Designing a nanobody against a DUF3501 family protein

The target is a DUF3501 family protein from a Deltaproteobacteria bacterium: MMRPIALEDILGGERYASRRDAIRRRVIAHKQARRVAVGDRMTFLFEDRATVWYQVQEMLWVERITDLERMREELAVYNELLPGPAELSSTLLIAIDDARRVRDELQRLMGIDRHVRLEVGSAARIAGVFEGGRHTDEKLSTVQYVRFPLDPTLLARVATGAPLTLVVDHPNYRGRVPLPEPVRASLAADLGDPAVADRALREVRDGS

The starting nanobody, numbered sequentially along its chain: EVQLVESGGGLVQAGGSLRLSCVASGINVRTADMAWYRQPPGNERDWVATIARLPAEEADSVKGRFTVSRDNAKNTLYLQMNSLEPEDTATYYCWDNGSDIWGQGTLVTVSS

Predicted complex (target, then binder):
Amino acid sequence: MMRPIALEDILGGERYASRRDAIRRRVIAHKQARRVAVGDRMTFLFEDRATVWYQVQEMLWVERITDLERMREELAVYNELLPGPAELSSTLLIAIDDARRVRDELQRLMGIDRHVRLEVGSAARIAGVFEGGRHTDEKLSTVQYVRFPLDPTLLARVATGAPLTLVVDHPNYRGRVPLPEPVRASLAADLGDPAVADRALREVRDGS
Amino acid sequence: EVQLVESGGGLVQAGGSLRLSCVASGINVRTADMAWYRQPPGNERDWVATIARLPAEEADSVKGRFTVSRDNAKNTLYLQMNSLEPEDTATYYCWDNGSDIWGQGTLVTVSS
């Protein structure tokens, strides 16, 4: 299980401001091994301590939050994005380029929560588990939160190098993406060694 | 009733920066799924960036140069635009997914 982001992980306002440009560049680079595009409208970002830390740090800085109790409240919310034990956690963005089609496309994608999975090797499947309430009765929200829980056998296979494929198999949206090696390795490393996510956070925050 | 009011547009030299604001009422920006779109002259309205409860993402064409963020206390969504190029010239709109409401837009012109 990845350790929650704690107050000691948070840079104070002036220290964050002075490092912010460098941190942003390192986070953008880090996300390259955490992003998977499926087709032209769906992108999955696999969350870790580094990506979640950056989001909470940015929010605290923009809102100028210095009150410790408020900081603890925000940390608790952002820590919900972290994967649990034997699990991957991702944010799915549905970005529809043509504003005229946004409503119709989101309507046509209803039910997507039953149509996302990871495949391990040639045959094993891990169904994506969506956070509820991310839709109205008629259309999806553009952002979905999707977890991929692994049983112990699949965990061992993924941690030791099994190929991963991300599949969206909705009647109105289909895509099948073998994960690029940098992405596969990044996810496998998280599952194999809890310390990896700690190092990732230190690297984006501190540069080393 | 949901209302979104953009501001901060204007004329800027290439390489310059602008920050756009979208002040919301009738929704809570903290929990809303919101996005920025832009409409270049004579073209369709295209996606720029999205922010939801937690994560933010930007379109590939602006990644690294534009940042979407919010200030929950002011119920305001921001688009920070750096290293502006003439191709960024457009009317910029904020949008709330839940209500399907658009702002009136704010014009950004980037001169070469």

Every structure and binding outcome here is a computed prediction, with no measurement behind it.

1. Q: What happens with D33G in the nanobody's CDR1 and N97H in its CDR3? A: The mutant ranks far worse than the start. Originally, D33 forms a salt bridge with target R134 and a hydrogen bond to target S141, while N97 hydrogen-bonds to K139 in the same loop. The mutant cannot be placed reliably on the target, so its contacts are unknown and neither edit can be singled out.

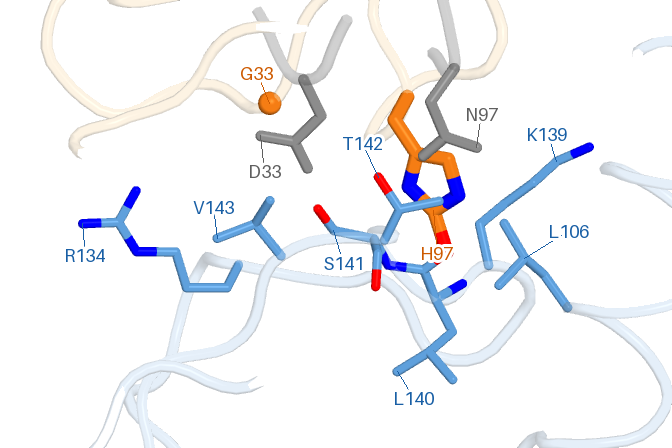
D33G and N97H near target R134, K139 and S141, with old side chains in gray, new ones in orange and target residues in blue. Here and below, any dashes link polar atoms that lie close in one sampled model; the discussion ignores those that don't recur across predictions.

2. Q: How does D33N fare alongside A56S in CDR2? A: Predicted affinity is about unchanged. N33 gives up the bridge to target R134 but hydrogen-bonds to target S141 and T142. S56 makes a backbone hydrogen bond to target Q55, which alanine only brushed. A small polar side chain may be enough at position 33, even without a charge. The start remains the best design so far.

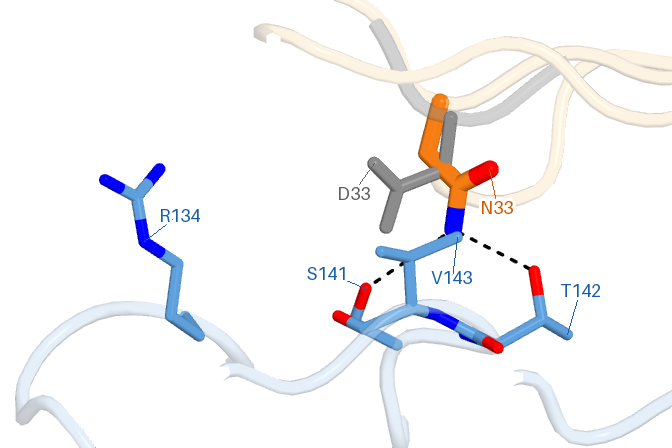
D33N beside target R134, S141 and T142.

3. Q: What about D33Q with D100T in CDR3? A: Computed binding drops sharply, and no dependable complex emerges. The edits remove the acids that paired with target R134 and R103. Glutamine may be too long for a spot that accepts asparagine, but the loss of D100 could equally be responsible.

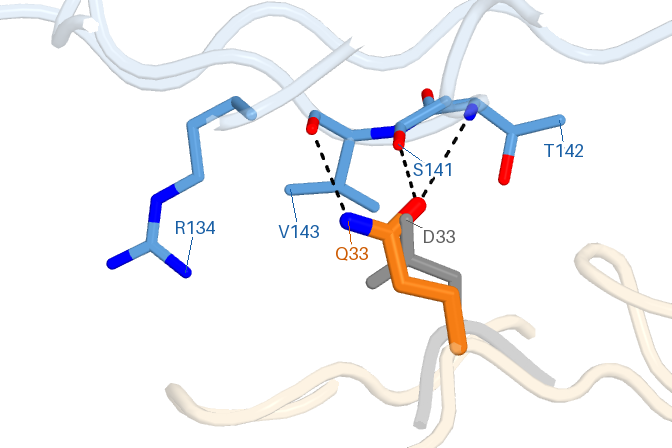
D33Q beside target R134, S141 and T142.

4. Q: What do R30I in CDR1 and N97D do together? A: This mutant is inferior to the start by the score. R30 formed a salt bridge with target E74, which isoleucine hardly reaches. D97 gains a salt bridge to target K139 and hydrogen bonds to target T142. Those look favorable, so the lost arginine is the likelier cost.

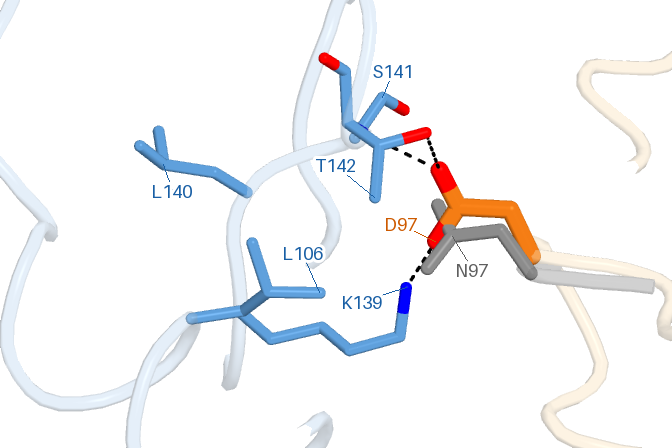
N97D among target K139, S141 and T142.

5. Q: How does D33N behave when paired with S99E in CDR3? A: The pair is predicted to be tolerated, ranking level with the start. N33 again keeps the hydrogen bond to target S141 without the salt bridge. S99 had no consistent partner and E99 only grazes target K139, while the nanobody's N97 trades its bonds to K139 for one to the target's T142 backbone. Neither edit is kept.

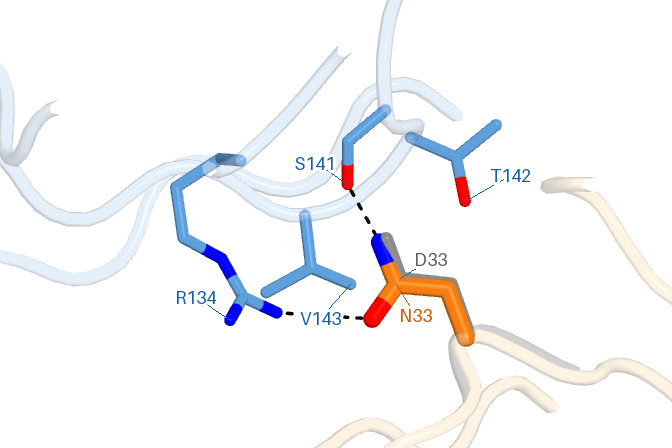
D33N next to target R134, S141 and V143.

6. Q: What comes of T50K and L54S, both in CDR2? A: Predicted affinity falls steeply. T50 rested against target L93, and L54 against target Y78 and L81. A long, charged lysine may sit poorly beside a leucine, but the mutant has no trustworthy modelled position, so the two effects cannot be separated.

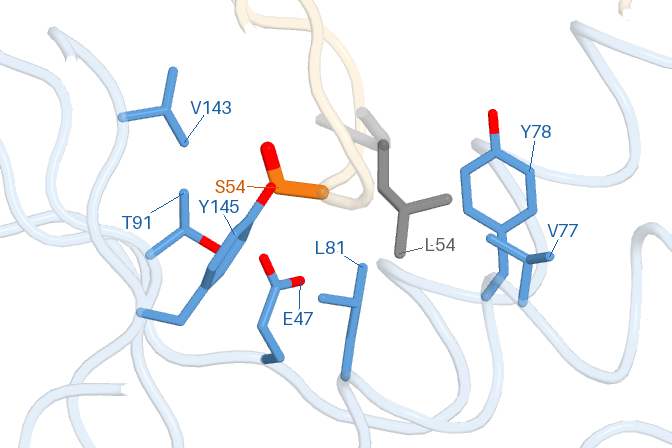
L54S near target Y78, L81 and Y145.

7. Q: Where do R30H and D100E leave the design? A: It ranks worse than the start. The longer E100 keeps the salt bridge to target R103 and adds one to target K139. Histidine, shorter than arginine and mostly neutral, makes only faint contact with target E74, and framework residue N72 loses its hold on target E63. Suspicion again falls on position 30.

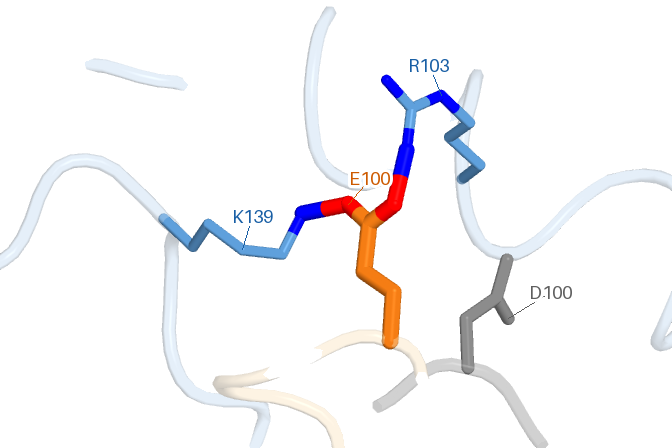
D100E with target R103 and K139.

8. Q: What is the effect of R30L with N97W? A: Computed binding goes down. W97 spreads across target H135, T136 and K139 through S141, and retains the backbone hydrogen bond to K139. L30, however, cannot pair with target E74, and the nanobody's N72 loses some contact with target E63. Whatever the tryptophan contributes, it seems too little to offset these losses.

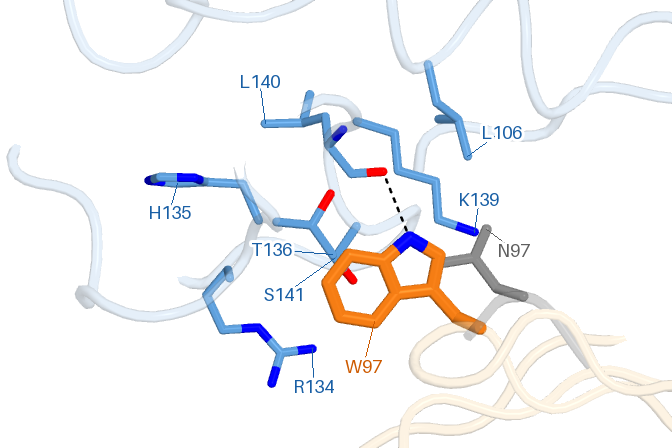
N97W along the target loop containing H135, T136, K139 and L140.

9. Q: How does the nanobody respond to D33M plus R53L in CDR2? A: The combination is predicted to be highly damaging, and its placement is too uncertain to interpret. D33 paired with target R134, while R53 paired with target E131 and leaned on target Y145. Replacing both with greasy side chains plausibly leaves the target's charges without partners. The start is still the best design so far.

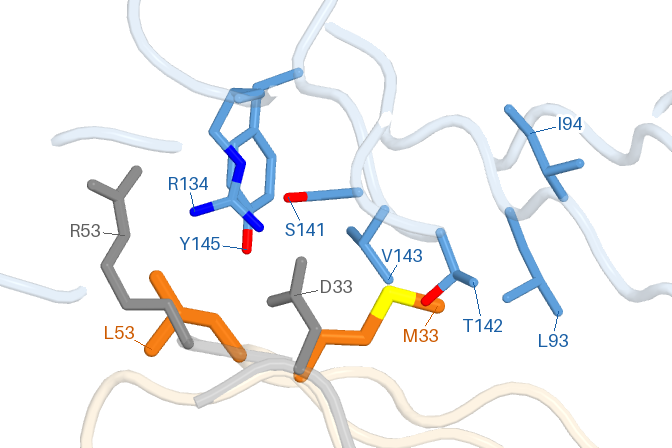
D33M and R53L laid onto the earlier design's pose, near target R134, V143 and Y145.

10. Q: What follows from L54G with G98S in CDR3? A: Predicted affinity rises greatly, and both edits are carried forward. Glycine gives up leucine's contact with target Y78 and L81, but its backbone hydrogen-bonds to target Q55 and Y145. S98 lightly touches target T136 and K139, where G98 had no steady partner, and neighboring N97 settles against target S141 and T142. CDR2 may be finding a better fit, though either edit could supply the gain.

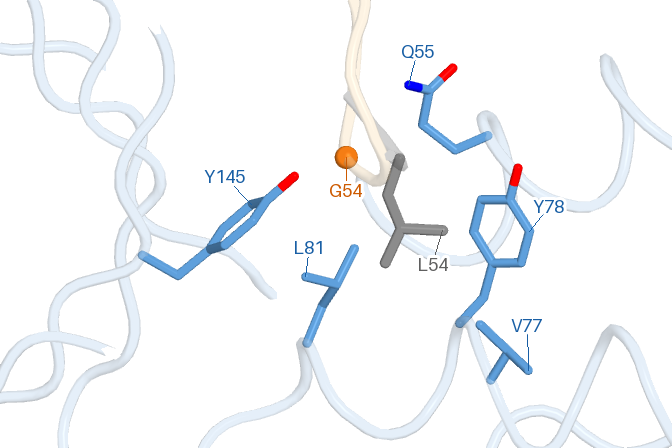
L54G with target Q55, Y78, L81 and Y145.

11. Q: How do P55S and A56T in CDR2 compare with mutant 10? A: They rank worse. P55 lay against target L45, E47 and Q55, whereas serine contacts target T91 and hydrogen-bonds to it. T56 hydrogen-bonds to target Q55, which alanine scarcely met. The new bonds may not repay the loss of proline's nonpolar surface and rigidity.

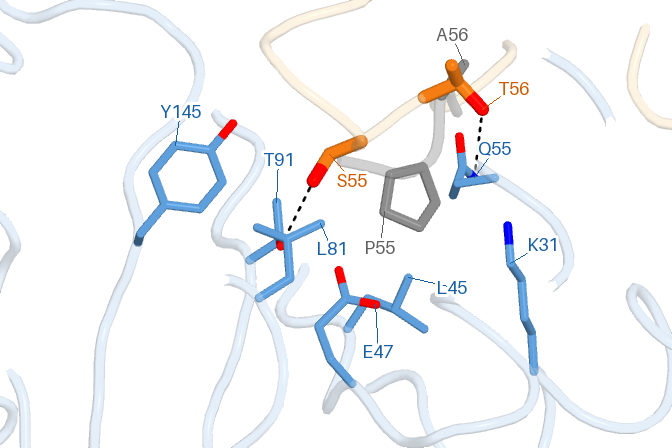
P55S and A56T near target L45, E47, Q55 and T91.

12. Q: What do D33P and A56R bring? A: The mutant is far inferior to mutant 10 by the score. P33 sits against target V143 but loses the salt bridge to target R134. R56, like alanine, only skims target K31 and Q55, now also brushing E58 and M59. Since N33 managed without that bridge, proline's backbone constraint or lack of polarity may matter more, as could arginine's bulk.

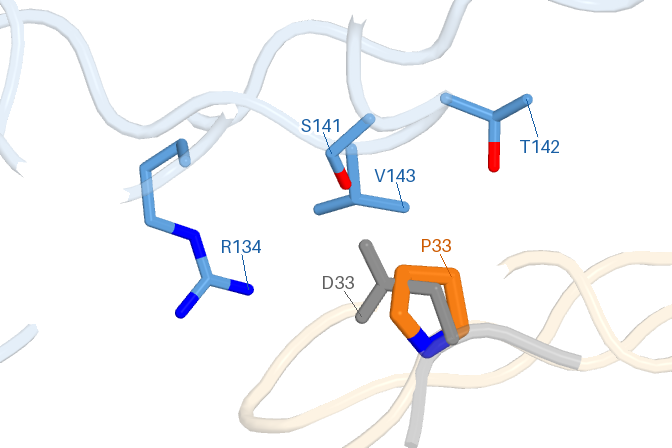
D33P near target R134, S141 and V143.

13. Q: What happens when R30V joins T50N? A: Computed binding falls below that of mutant 10. Valine has no lasting target contact, so the bridge to target E74 is gone. N50 stays against target L93 and adds a hydrogen bond to target T142, while the nanobody's D33 swings from R134 toward that same threonine. Every replacement of R30 has come with a decline, which suggests it matters, although none was tested alone.

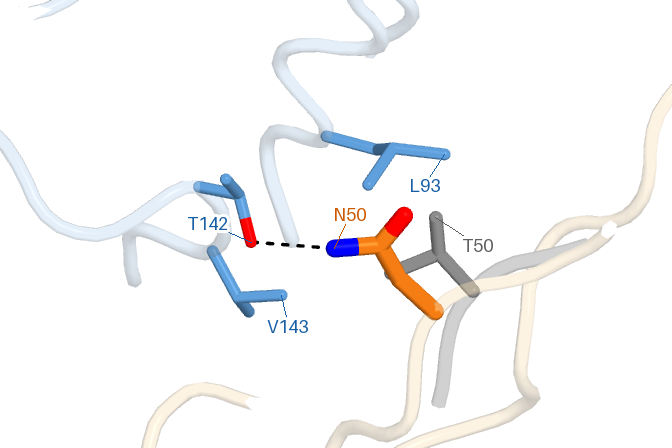
T50N with target L93, T142 and V143.

14. Q: How do G54Y and E57D in CDR2 perform? A: They are predicted to be advantageous over mutant 10, and both are kept. In place of glycine's backbone bonds, tyrosine nestles against target V77, Y78, L81 and Y145 and hydrogen-bonds to the V77 backbone. Its ring and hydroxyl appear to suit this patch more fully than the original leucine did. D57 preserves glutamate's salt bridge to target R35 and contact with target L93, making tyrosine the likelier, though unproven, source of the gain.

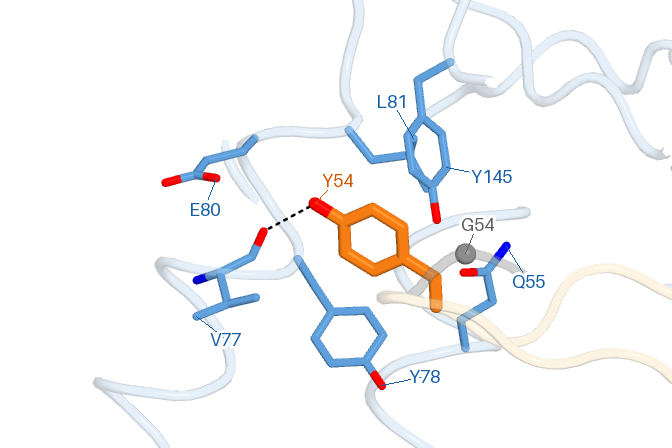
G54Y among target V77, Y78, L81 and Y145.

15. Q: What results from N28T in CDR1 with P55F? A: Predicted affinity rises over mutant 14, and both edits stay. Position 28 has no steady target contact before or after. P55 had come to touch target Q55 and Y78 only lightly, whereas phenylalanine presses against target L45, T91, L93 and V143. The nanobody's Y54 also gains a hydrogen bond to target E80. Covering these largely nonpolar strand residues probably explains the improvement, though P55F is not tested separately.

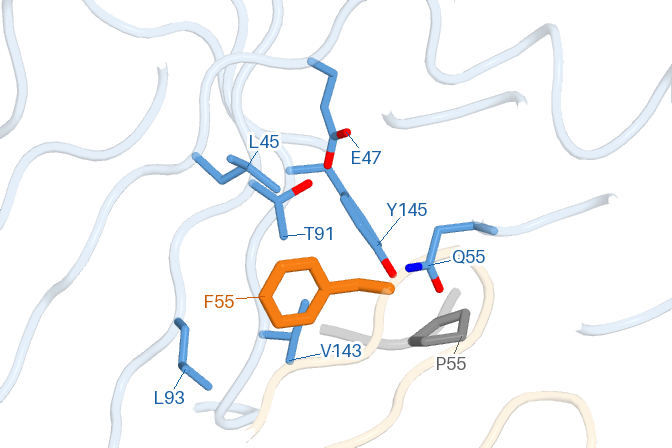
P55F with target L45, T91, L93 and V143.

Mutant 15 is the best design overall, ranking far better than the start with a confidently modelled interface. It differs from the start by N28T, L54Y, P55F, E57D and G98S: EVQLVESGGGLVQAGGSLRLSCVASGITVRTADMAWYRQPPGNERDWVATIARYFADEADSVKGRFTVSRDNAKNTLYLQMNSLEPEDTATYYCWDNSSDIWGQGTLVTVSS

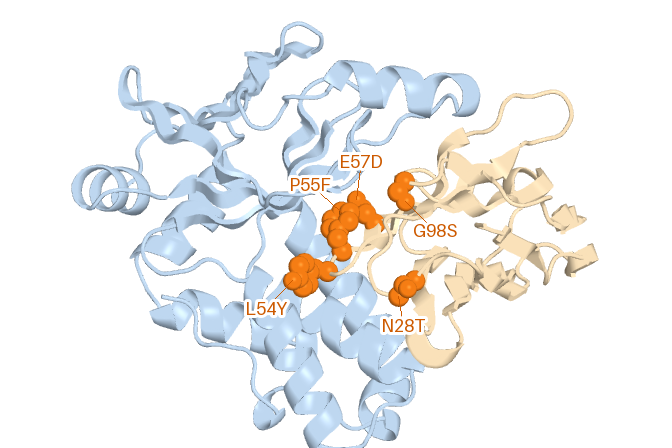
The final complex, with the target in pale blue, the nanobody in pale orange and side chains that differ from the start as orange spheres.

What does this target want from a binder? The predictions favor aromatic side chains in CDR2: tyrosine at 54 for the target patch of V77, Y78, L81 and Y145, and phenylalanine at 55 for target L45, T91, L93 and V143. Glycine at 54 also features in a large predicted gain, so backbone fit may count as well as bulk.

Around that center, they favor keeping arginine at 30 for target E74, a short polar residue (aspartate or asparagine) at 33 for the target's R134 to V143 stretch, and probably an acid at 100 for target R103. The nanobody's N97 hydrogen-bonds along target K139 to T142. Its Y37, W47, W95 and W102 cover the nonpolar surface around target L93, A99 and V102, though they were never varied.

The predictions argue against replacing R30, against glycine, proline or longer side chains at 33, and against lysine at 50, leucine at 53 or serine at 55. Each warning comes from paired edits and is therefore tentative. Extra hydrogen bonds or salt bridges alone are a poor guide, since several mutants gain them and still rank worse.